# Nanobody recognition of small ribosomal subunit protein uS8

The target is small ribosomal subunit protein uS8 from Bacteria candidate phyla: MMTNDIIGDMIARIRNSLRREVFYLELPSSNILEDIASILLKEGYLEKFETKGKHPKKILALHLKKDAIKGLERISKPSRRIYANLKNMPRVREGLGTAILSTSKGVLSDRMAKKEGVGGEVLFYLW

The starting nanobody, numbered sequentially along its chain, is: QVQLQESGGGLVQAGGSLRLSCAASGRTDGILMVGWFRQAPGKEREFVAAIVWSDGDTNYADSVKGRFTISRDNAKNTVYLQMNSLKPEDTAVYYCAADVVDEDNQLYLYWGQGTQVTVSS

The predicted pose of the binder on its target:
């Protein structure tokens, strides 16, 4: 029995696409990945995203914005979950980047999480 | 409880080089990443470079790529920023910052005090 790390897989695929200078990729869709894509779009890291097909073969298509993502780093892993509360929340403006969190109010960027007054599990950074 | 101390700033002519150091002290066993940021007068702080502590992966802002190199000394808990081919627009206060996870798996961001870099034409 194996725990699938679909967030880690998405991060690896994005890194690979950026390294190859290919700004389009497809991966199996899931609710958490669609939520992450929505936040990435809102924060200016994607040109767009879309879903294709039907369950159980629904596809998430990401259109990456050239020169928007400089790096990504997985923070929480299945073996070790990492959290931030409101006091220690990473600051977007100071780093030009974004932390993506899983919170009681859903998937949020650090900016949105601060606005909503919640902390959560820090899934990954991007900048 | 991590303390970061930058050093190596100063005045340099355009085209010159400087090496900044960021020494980490205190409870450093939870460092995940260290980065350099800079802030010029009247501007927002901007990312310069970062190094992932575990595997040494590096990332750079486009404006410094090819000119700046971030590195670390494993034995000294020190991160360096080698700045070559300096330009007047590199003039800023340079800060190091570290993401650190404590024993309760809580993430904290620590900042140094900053060191001034001035590049004259």
């Amino acid at each position: 029995m194996m725990t699938n790390d679909i967030i880690g897989d998405m991060i690896a695929r994005i890194r690979n696409s950026l390294r190859r200078e290919v700004f389009y990729l497809e991966l199996p869709s899931s609710n958490i990945l669609e939520d992450i894509a929505s936040i990435l779009l809102k924060e200016g890291y994607l040109e767009k995203f879309e879903t294709k097909g039907k369950h159980p073969k629904k596809i998430l298509a990401l259109h990456l914005k050239k020169d928007a993502i400089k790096g990504l780093e997985r923070i929480s892993k299945p073996s070790r979950r990492i959290y931030a509360n409101l006091k220690n929340m990473p600051r977007v403006r100071e780093g030009l980047g974004t932390a993506i969190l899983s919170t009681s109010k859903g998937v949020l960027s650090d900016r949105m999480a601060k606005k909503e007054g919640v902390g959560g599990e820090v899934l990954f950074y991007l900048w | 409880q991590v303390q970061l101390q930058e050093s190596g700033g100063g005045l340099v002519q355009a085209g010159g080089s400087l090496r900044l150091s960021c020494a980490a002290s205190g409870r450093t066993d939870g460092i995940l990443m260290v980065g350099w940021f800079r802030q010029a007068p009247g501007k927002e702080r901007e990312f310069v470079a970062a190094i992932v502590w575990s595997d040494g992966d590096t990332n750079y802002a486009d404006s410094v790529k090819g000119r700046f190199t971030i590195s670390r000394d494993n034995a000294k808990n020190t991160v360096y920023l080698q700045m070559n081919s300096l330009k007047p627009e590199d003039t800023a206060v340079y800060y190091c910052a570290a993401d650190v996870v404590d024993e309760d798996n809580q993430l904290y961001l620590y900042w140094g005090q900053g060191t001034q870099v001035t590049v004259s034409s």

All structures and binding effects described here are predicted by computation, not measured in a laboratory.

## Design 1: aspartate 99 to serine, asparagine 105 to serine, leucine 107 to glutamine

With these CDR3 substitutions, the nanobody is expected to be a much weaker binder than the starting sequence, which remains the template for further changes.

In the template, Asp99 hydrogen-bonds to target Tyr125 and Asn105 to target Arg80. Both Asn105 and Leu107 pair their backbones with that of target Tyr83, while the leucine side chain lies against target Pro90, Val122 and Tyr125. The variant has no reliable binding geometry. Serine may be too short for the polar contacts, and glutamine too polar for the leucine's surroundings.

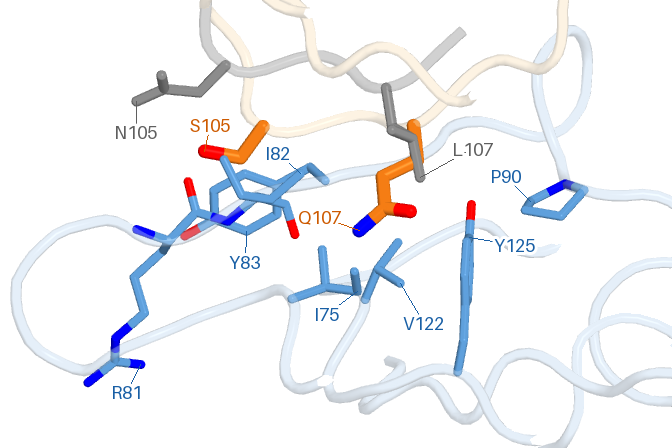
Leucine 107 to glutamine and asparagine 105 to serine, overlaid on the template's pose near target Ile82, Tyr83 and Tyr125, with old side chains gray, new ones orange and target residues blue. Only one of the repeated predictions is pictured each time, with dashes for its possible hydrogen bonds; the text follows the consensus of the predictions, so the two can differ.

## Design 2: aspartate 99 to methionine, aspartate 102 to glutamine, asparagine 105 to tryptophan

This CDR3 combination is expected to give a weaker binder, and the template stands.

Met99 still rests against target Tyr125 but lacks the hydrogen bond. Trp105 keeps the backbone pairing with target Tyr83, yet leans on target Arg80 without bonding to it and leaves target Ile82. Gln102 loses the aspartate's faint contact with that arginine. The missing hydrogen bonds probably outweigh a new salt bridge between nanobody Asp57 and target Arg19.

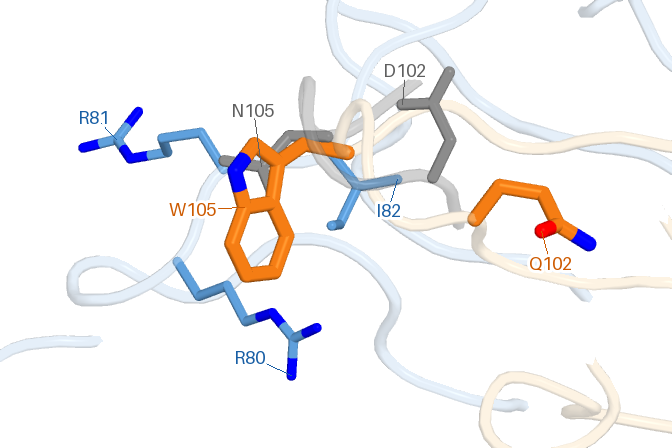
Asparagine 105 to tryptophan and aspartate 102 to glutamine, beside target Arg80, Arg81 and Ile82.

## Design 3: methionine 33 to arginine, aspartate 57 to serine, tyrosine 108 to lysine

One substitution in each CDR leaves a design expected to bind about as well as the template, which is retained.

Met33 lies against target Tyr125 and Trp127. Arg33 keeps the tyrosine contact and trades the tryptophan for target Leu96, hydrogen-bonding to its backbone. Ser57 only grazes target Trp127, and Lys108 meets target Asn88 as the tyrosine does. Gains and losses may simply cancel.

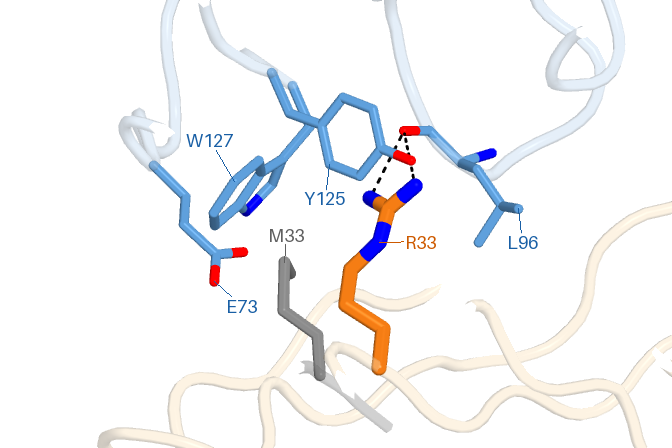
Methionine 33 to arginine, among target Leu96, Tyr125 and Trp127.

## Design 4: valine 52 to threonine, aspartate 99 to glutamate, leucine 107 to alanine

A much weaker binder is expected from these CDR2 and CDR3 substitutions, so none is kept.

The variant cannot be placed reliably on the target. Alanine removes most of the side chain that reaches target Pro90, Val122 and Tyr125, and glutamate may carry the carboxylate too far for the Tyr125 hydrogen bond. Threonine also adds a hydroxyl where Val52 touches target Glu73. Their separate effects are unknown.

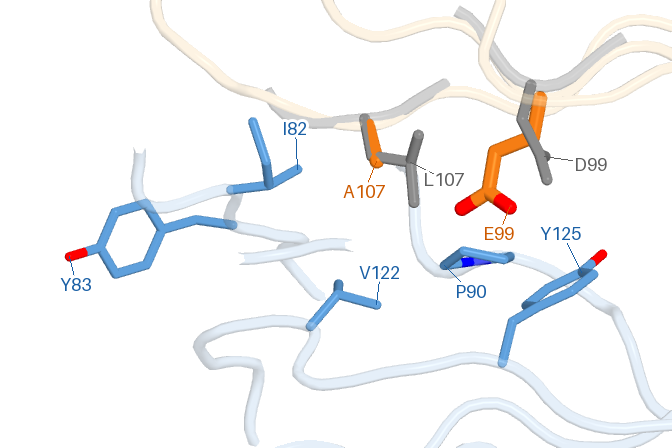
Leucine 107 to alanine and aspartate 99 to glutamate, near target Pro90, Val122 and Tyr125.

## Design 5: aspartate 99 to tyrosine, valine 101 to methionine, leucine 107 to valine

Altered at these CDR3 sites, the design is expected to be a far weaker binder and is set aside.

No dependable pose emerges. A bulky ring replaces the aspartate that bonds to target Tyr125, a long flexible chain replaces the valine against target Ile82, and position 107 loses reach. Together they plausibly spoil the loop's fit.

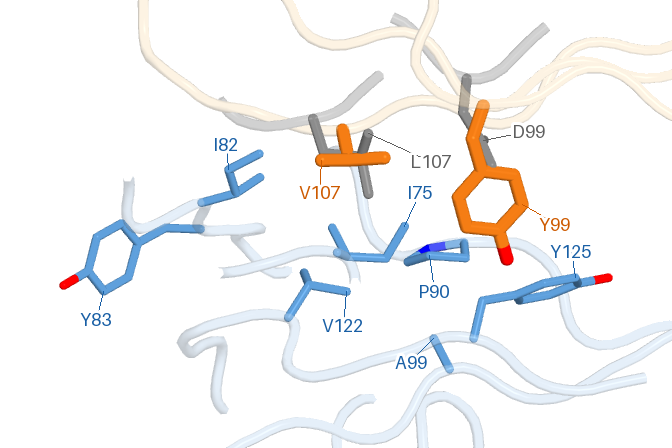
Leucine 107 to valine and aspartate 99 to tyrosine, near target Ile82, Val122 and Tyr125.

## Design 6: valine 52 to lysine, leucine 107 to threonine, tyrosine 108 to lysine

These CDR2 and CDR3 substitutions are expected to make neither a stronger nor a weaker binder, and the template is unchanged.

Thr107 preserves the backbone pairing with target Tyr83 but gives up the leucine's nonpolar contacts. Lys52 spans target Glu73 and Trp127, and Lys108 stays against target Asn88. Elsewhere, nanobody Leu32 gains target Tyr125 and Phe47 gains target Gly95, while Met33 leaves target Trp127. Leucine 107 is therefore replaceable in this setting, perhaps because the new contacts compensate.

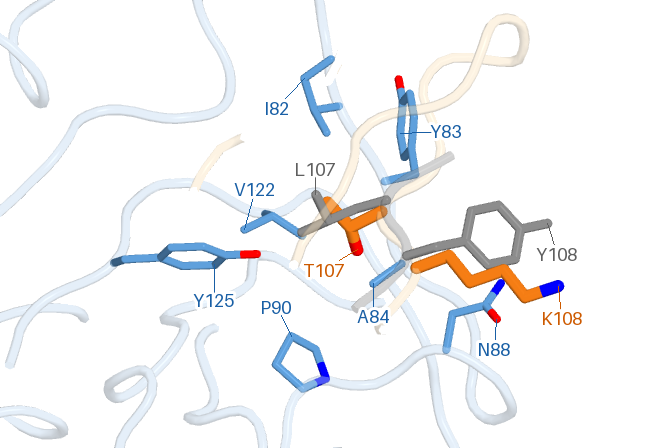
Leucine 107 to threonine and tyrosine 108 to lysine, near target Tyr83, Asn88 and Val122.

## Design 7: tyrosine 108 to lysine

On its own, this CDR3 substitution is expected to produce a weaker binder, and it is not adopted.

The tyrosine rests against target Asn88, whereas the lysine here only brushes it. A flexible chain may cover that residue less well than a flat ring. Because lysine holds the contact in designs 3 and 6, its fit seems to depend on the accompanying substitutions.

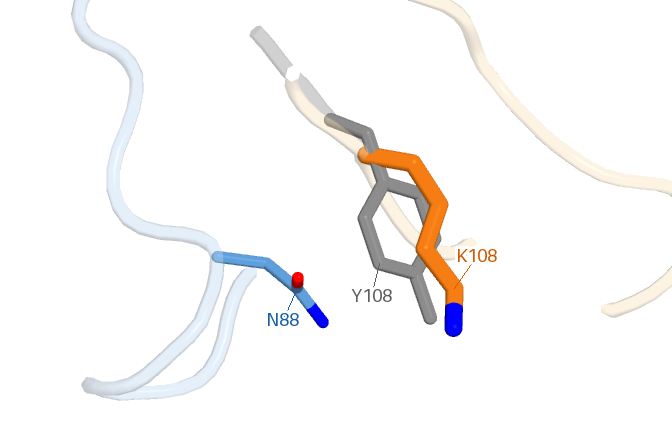
Tyrosine 108 to lysine, beside target Asn88.

## Design 8: aspartate 99 to glutamate, asparagine 105 to leucine, leucine 109 to valine

The nanobody carrying this CDR3 set is expected to be a much weaker binder, leaving the template in place.

Its position on the target is unresolved. Leucine resembles asparagine in size but has no side-chain group to hydrogen-bond with target Arg80, and glutamate may misplace the carboxylate facing target Tyr125. Leu109 has only marginal contact with target Arg91, so the other two substitutions are likelier causes.

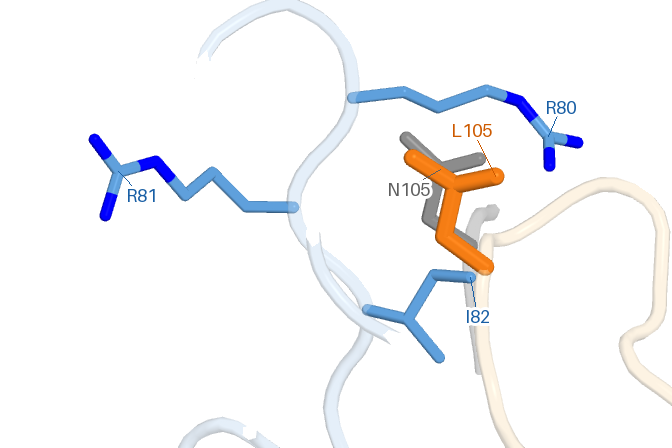
Asparagine 105 to leucine, beside target Arg80, Arg81 and Ile82.

## Design 9: methionine 33 to alanine

Shortening this CDR1 side chain is expected to yield a weaker binder, so the template keeps its methionine.

Met33 lies against the rings of target Tyr125 and Trp127, favorable partners for a sulfur-containing chain. With alanine, the pose becomes uncertain. In this template, nothing apparently makes up for the lost surface.

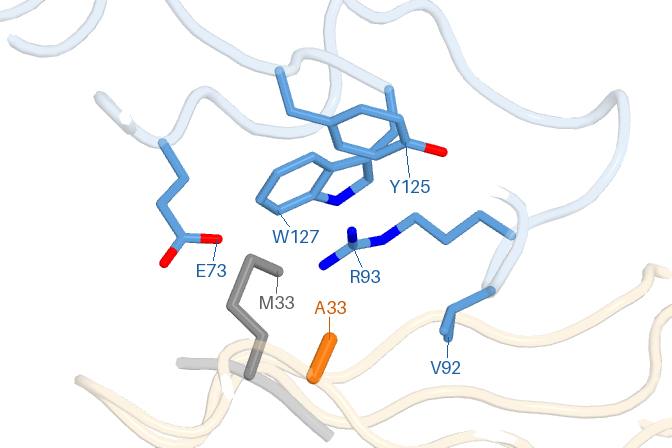
Methionine 33 to alanine, near target Tyr125 and Trp127.

## Design 10: valine 101 to alanine

This small CDR3 substitution is expected to make a far weaker binder and is dropped.

Val101 sits against target Ile82, and without its branched side chain no trustworthy pose is found. Since nothing else changes, the result suggests that nonpolar bulk here helps seat the whole loop.

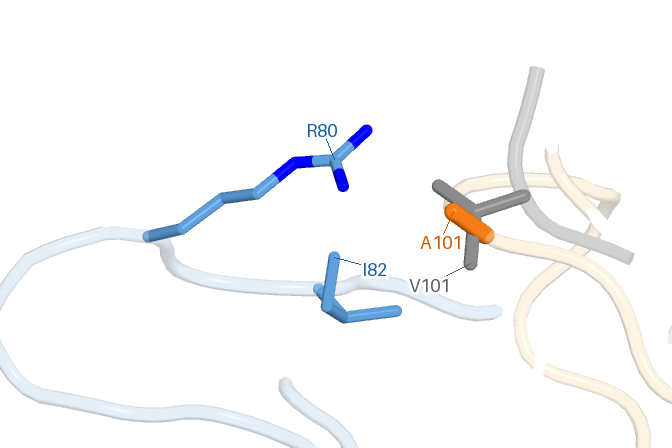
Valine 101 to alanine, overlaid on the template's pose near target Arg80 and Ile82.

## Design 11: leucine 32 to phenylalanine, valine 52 to glutamate, leucine 107 to phenylalanine

Against the template, this design with all three CDRs altered is expected to be a much weaker binder, and it goes no further.

It has no well-defined pose. Glu52 brings a negative charge toward target Glu73, which may repel it. The phenylalanines may crowd the spaces that the leucines occupy, beside target Ile75 for position 32 and target Val122 and Tyr125 for position 107.

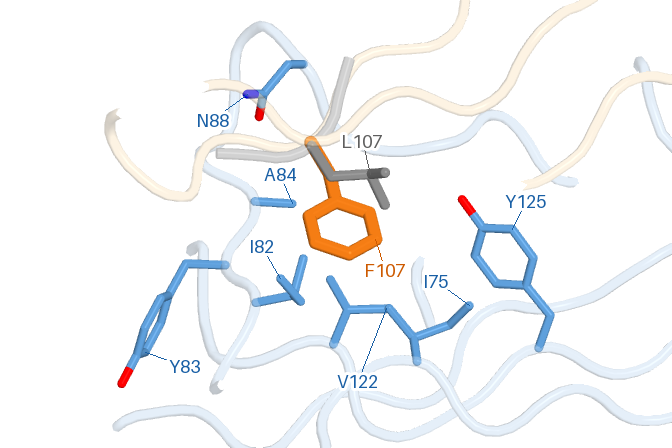
Leucine 107 to phenylalanine, overlaid on the template's pose near target Tyr83, Val122 and Tyr125.

## Design 12: isoleucine 51 to valine, aspartate 57 to tyrosine, tyrosine 108 to lysine

With two substitutions in CDR2 and one in CDR3, the design is expected to be a stronger binder. It becomes the template, carrying all three forward.

Asp57 makes no lasting contact, but Tyr57 lies against target Lys70, Leu96 and Trp127, whose hydrocarbon surfaces suit an aromatic ring. Position 51 stays clear of the target, and Lys108 maintains contact with target Asn88. The pose shifts: nanobody Leu32 gains target Tyr125 and Phe47 gains target Gly95, while Val52 leaves target Glu73 and Asn59 leaves target Trp127. Tyr57 is a plausible contributor, though it is not tested alone.

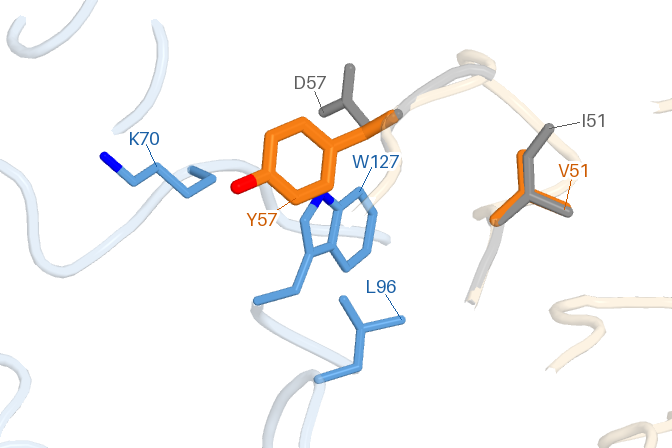
Aspartate 57 to tyrosine and isoleucine 51 to valine, with the old binder overlaid on the new pose and target Lys70, Leu96 and Trp127 drawn.

## Design 13: valine 101 to isoleucine

A much stronger binder is expected from this single CDR3 substitution, and the design becomes the template.

Ile101 keeps the contact with target Ile82 and extends to target Ile75. Nanobody Gln106 also gains a hydrogen bond to target Asn85. The added carbon appears to fill nonpolar space between the target's isoleucines, consistent with the predicted cost of alanine at this position.

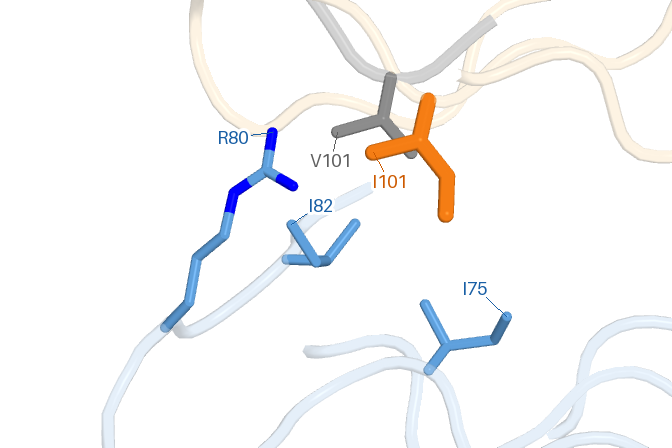
Valine 101 to isoleucine, among target Ile75, Arg80 and Ile82.

## Design 14: leucine 32 to phenylalanine, aspartate 55 to asparagine, lysine 108 to arginine

These substitutions, one per CDR, are expected to give a weaker binder and are not retained.

In the current template, Asp55 rests against target Trp127 and hydrogen-bonds to it. Neutral Asn55, generally a poorer acceptor, makes only glancing contact, and the bond from nanobody Gln106 to target Asn85 also disappears. Phe32 adds target Glu73 to the leucine's partners, Ile75 and Tyr125, while Arg108 stays on target Asn88. The extra surface seemingly fails to repay the lost bonds.

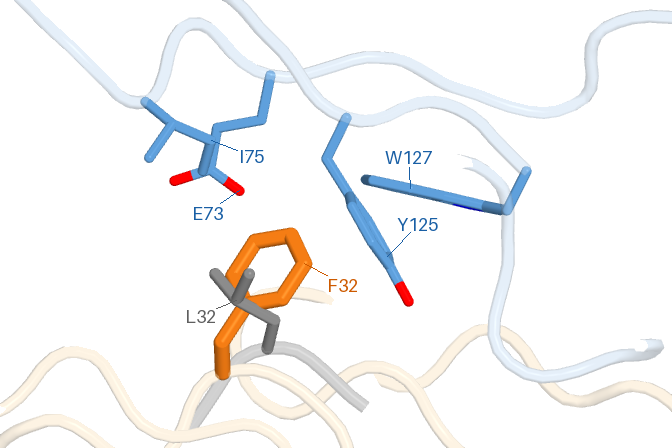
Leucine 32 to phenylalanine, near target Glu73, Ile75 and Tyr125.

## Design 15: tryptophan 53 to glycine

Without this CDR2 side chain, the nanobody is expected to be a much weaker binder, so the template stays.

Trp53 has no persistent target contact, and Gly53 only skims target Glu73 and Trp127. The larger changes lie elsewhere: nanobody Asp55 loses its hold on target Trp127, and Ile101 loses target Ile75. A new backbone hydrogen bond from nanobody Ser54 to target Glu73 and a contact between Leu107 and target Tyr125 do not compensate. In this template, the tryptophan may help position neighboring residues.

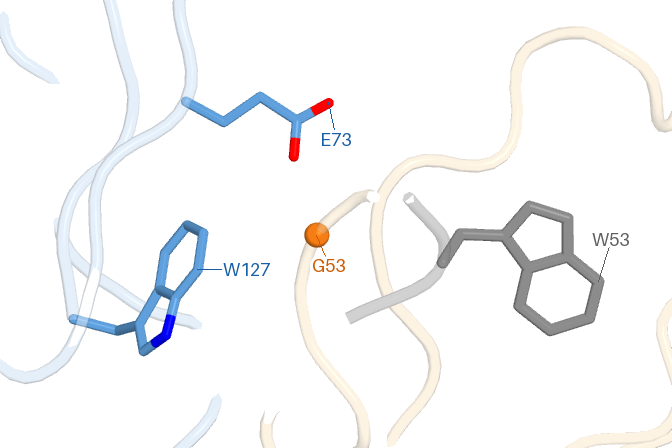
Tryptophan 53 to glycine, with the old binder overlaid on the new pose near target Glu73 and Trp127.

## Design 16: methionine 33 to alanine, tryptophan 53 to glycine, asparagine 59 to glutamine

Together, these CDR1 and CDR2 substitutions are expected to make a stronger binder, and all three enter the template.

Ala33 retains the contacts that Met33 has in the preceding template, with target Leu96 and Tyr125. Gly53 lightly touches target Trp127. Where Asn59 scarcely reaches target Gly95, the longer Gln59 hydrogen-bonds to its backbone. Nanobody Asp55 still meets target Trp127, and Ile101 keeps target Ile75.

Alanine 33 and glycine 53 are each predicted to be unfavorable alone, although alanine was tested on an earlier template. Removing both large side chains may let the surfaces settle differently, but the contacts do not fully explain the reversal, and no single substitution can be credited.

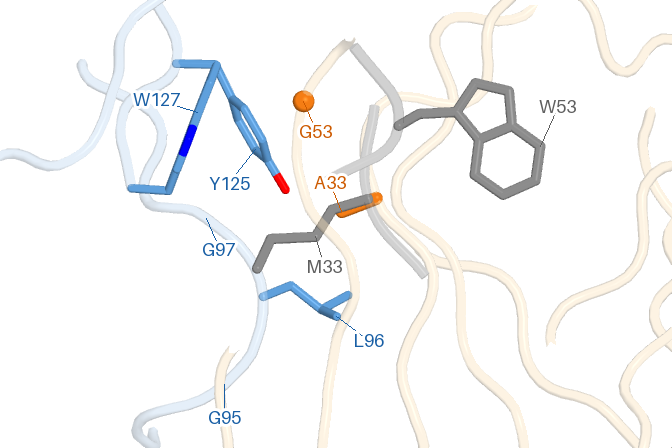
Methionine 33 to alanine and tryptophan 53 to glycine, near target Leu96, Tyr125 and Trp127.

## The final nanobody

Design 16 is the best overall, with a confidently modelled interface, and is expected to be a much stronger binder than the starting nanobody. It carries Ala33, Val51, Gly53, Tyr57, Gln59, Ile101 and Lys108.

Its sequence is: QVQLQESGGGLVQAGGSLRLSCAASGRTDGILAVGWFRQAPGKEREFVAAVVGSDGYTQYADSVKGRFTISRDNAKNTVYLQMNSLKPEDTAVYYCAADVIDEDNQLKLYWGQGTQVTVSS

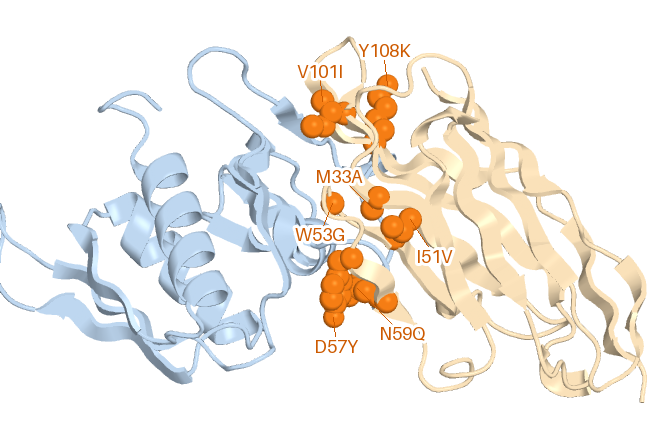
The final complex, with the target pale blue, the nanobody pale orange and side chains that differ from the start shown as orange spheres.

## What uS8 wants from a binder

The predictions favor a CDR3 whose backbone pairs with target Tyr83 through positions 105 and 107. Around that pairing, they favor aspartate at 99 for target Tyr125, asparagine at 105 for target Arg80, and a branched nonpolar side chain at 101. Isoleucine there, bridging target Ile75 and Ile82, is the clearest individual gain. Leucine suits position 107 beside target Val122, though threonine is tolerated in one combination.

Beyond CDR3, the favored design places leucine at 32 against target Ile75 and Tyr125, aspartate at 55 and tyrosine at 57 against target Trp127, and glutamine at 59 within bonding reach of the target Gly95 backbone. Framework Phe37 and Phe47 cover the target loop from Arg93 to Leu96.

The predictions argue against shrinking position 101. Every design that replaces Asp99 or Asn105 also fares worse, although always with other substitutions present. Alanine 33, glycine 53 and lysine 108 are favored only within combinations, so none should be treated as an improvement by itself.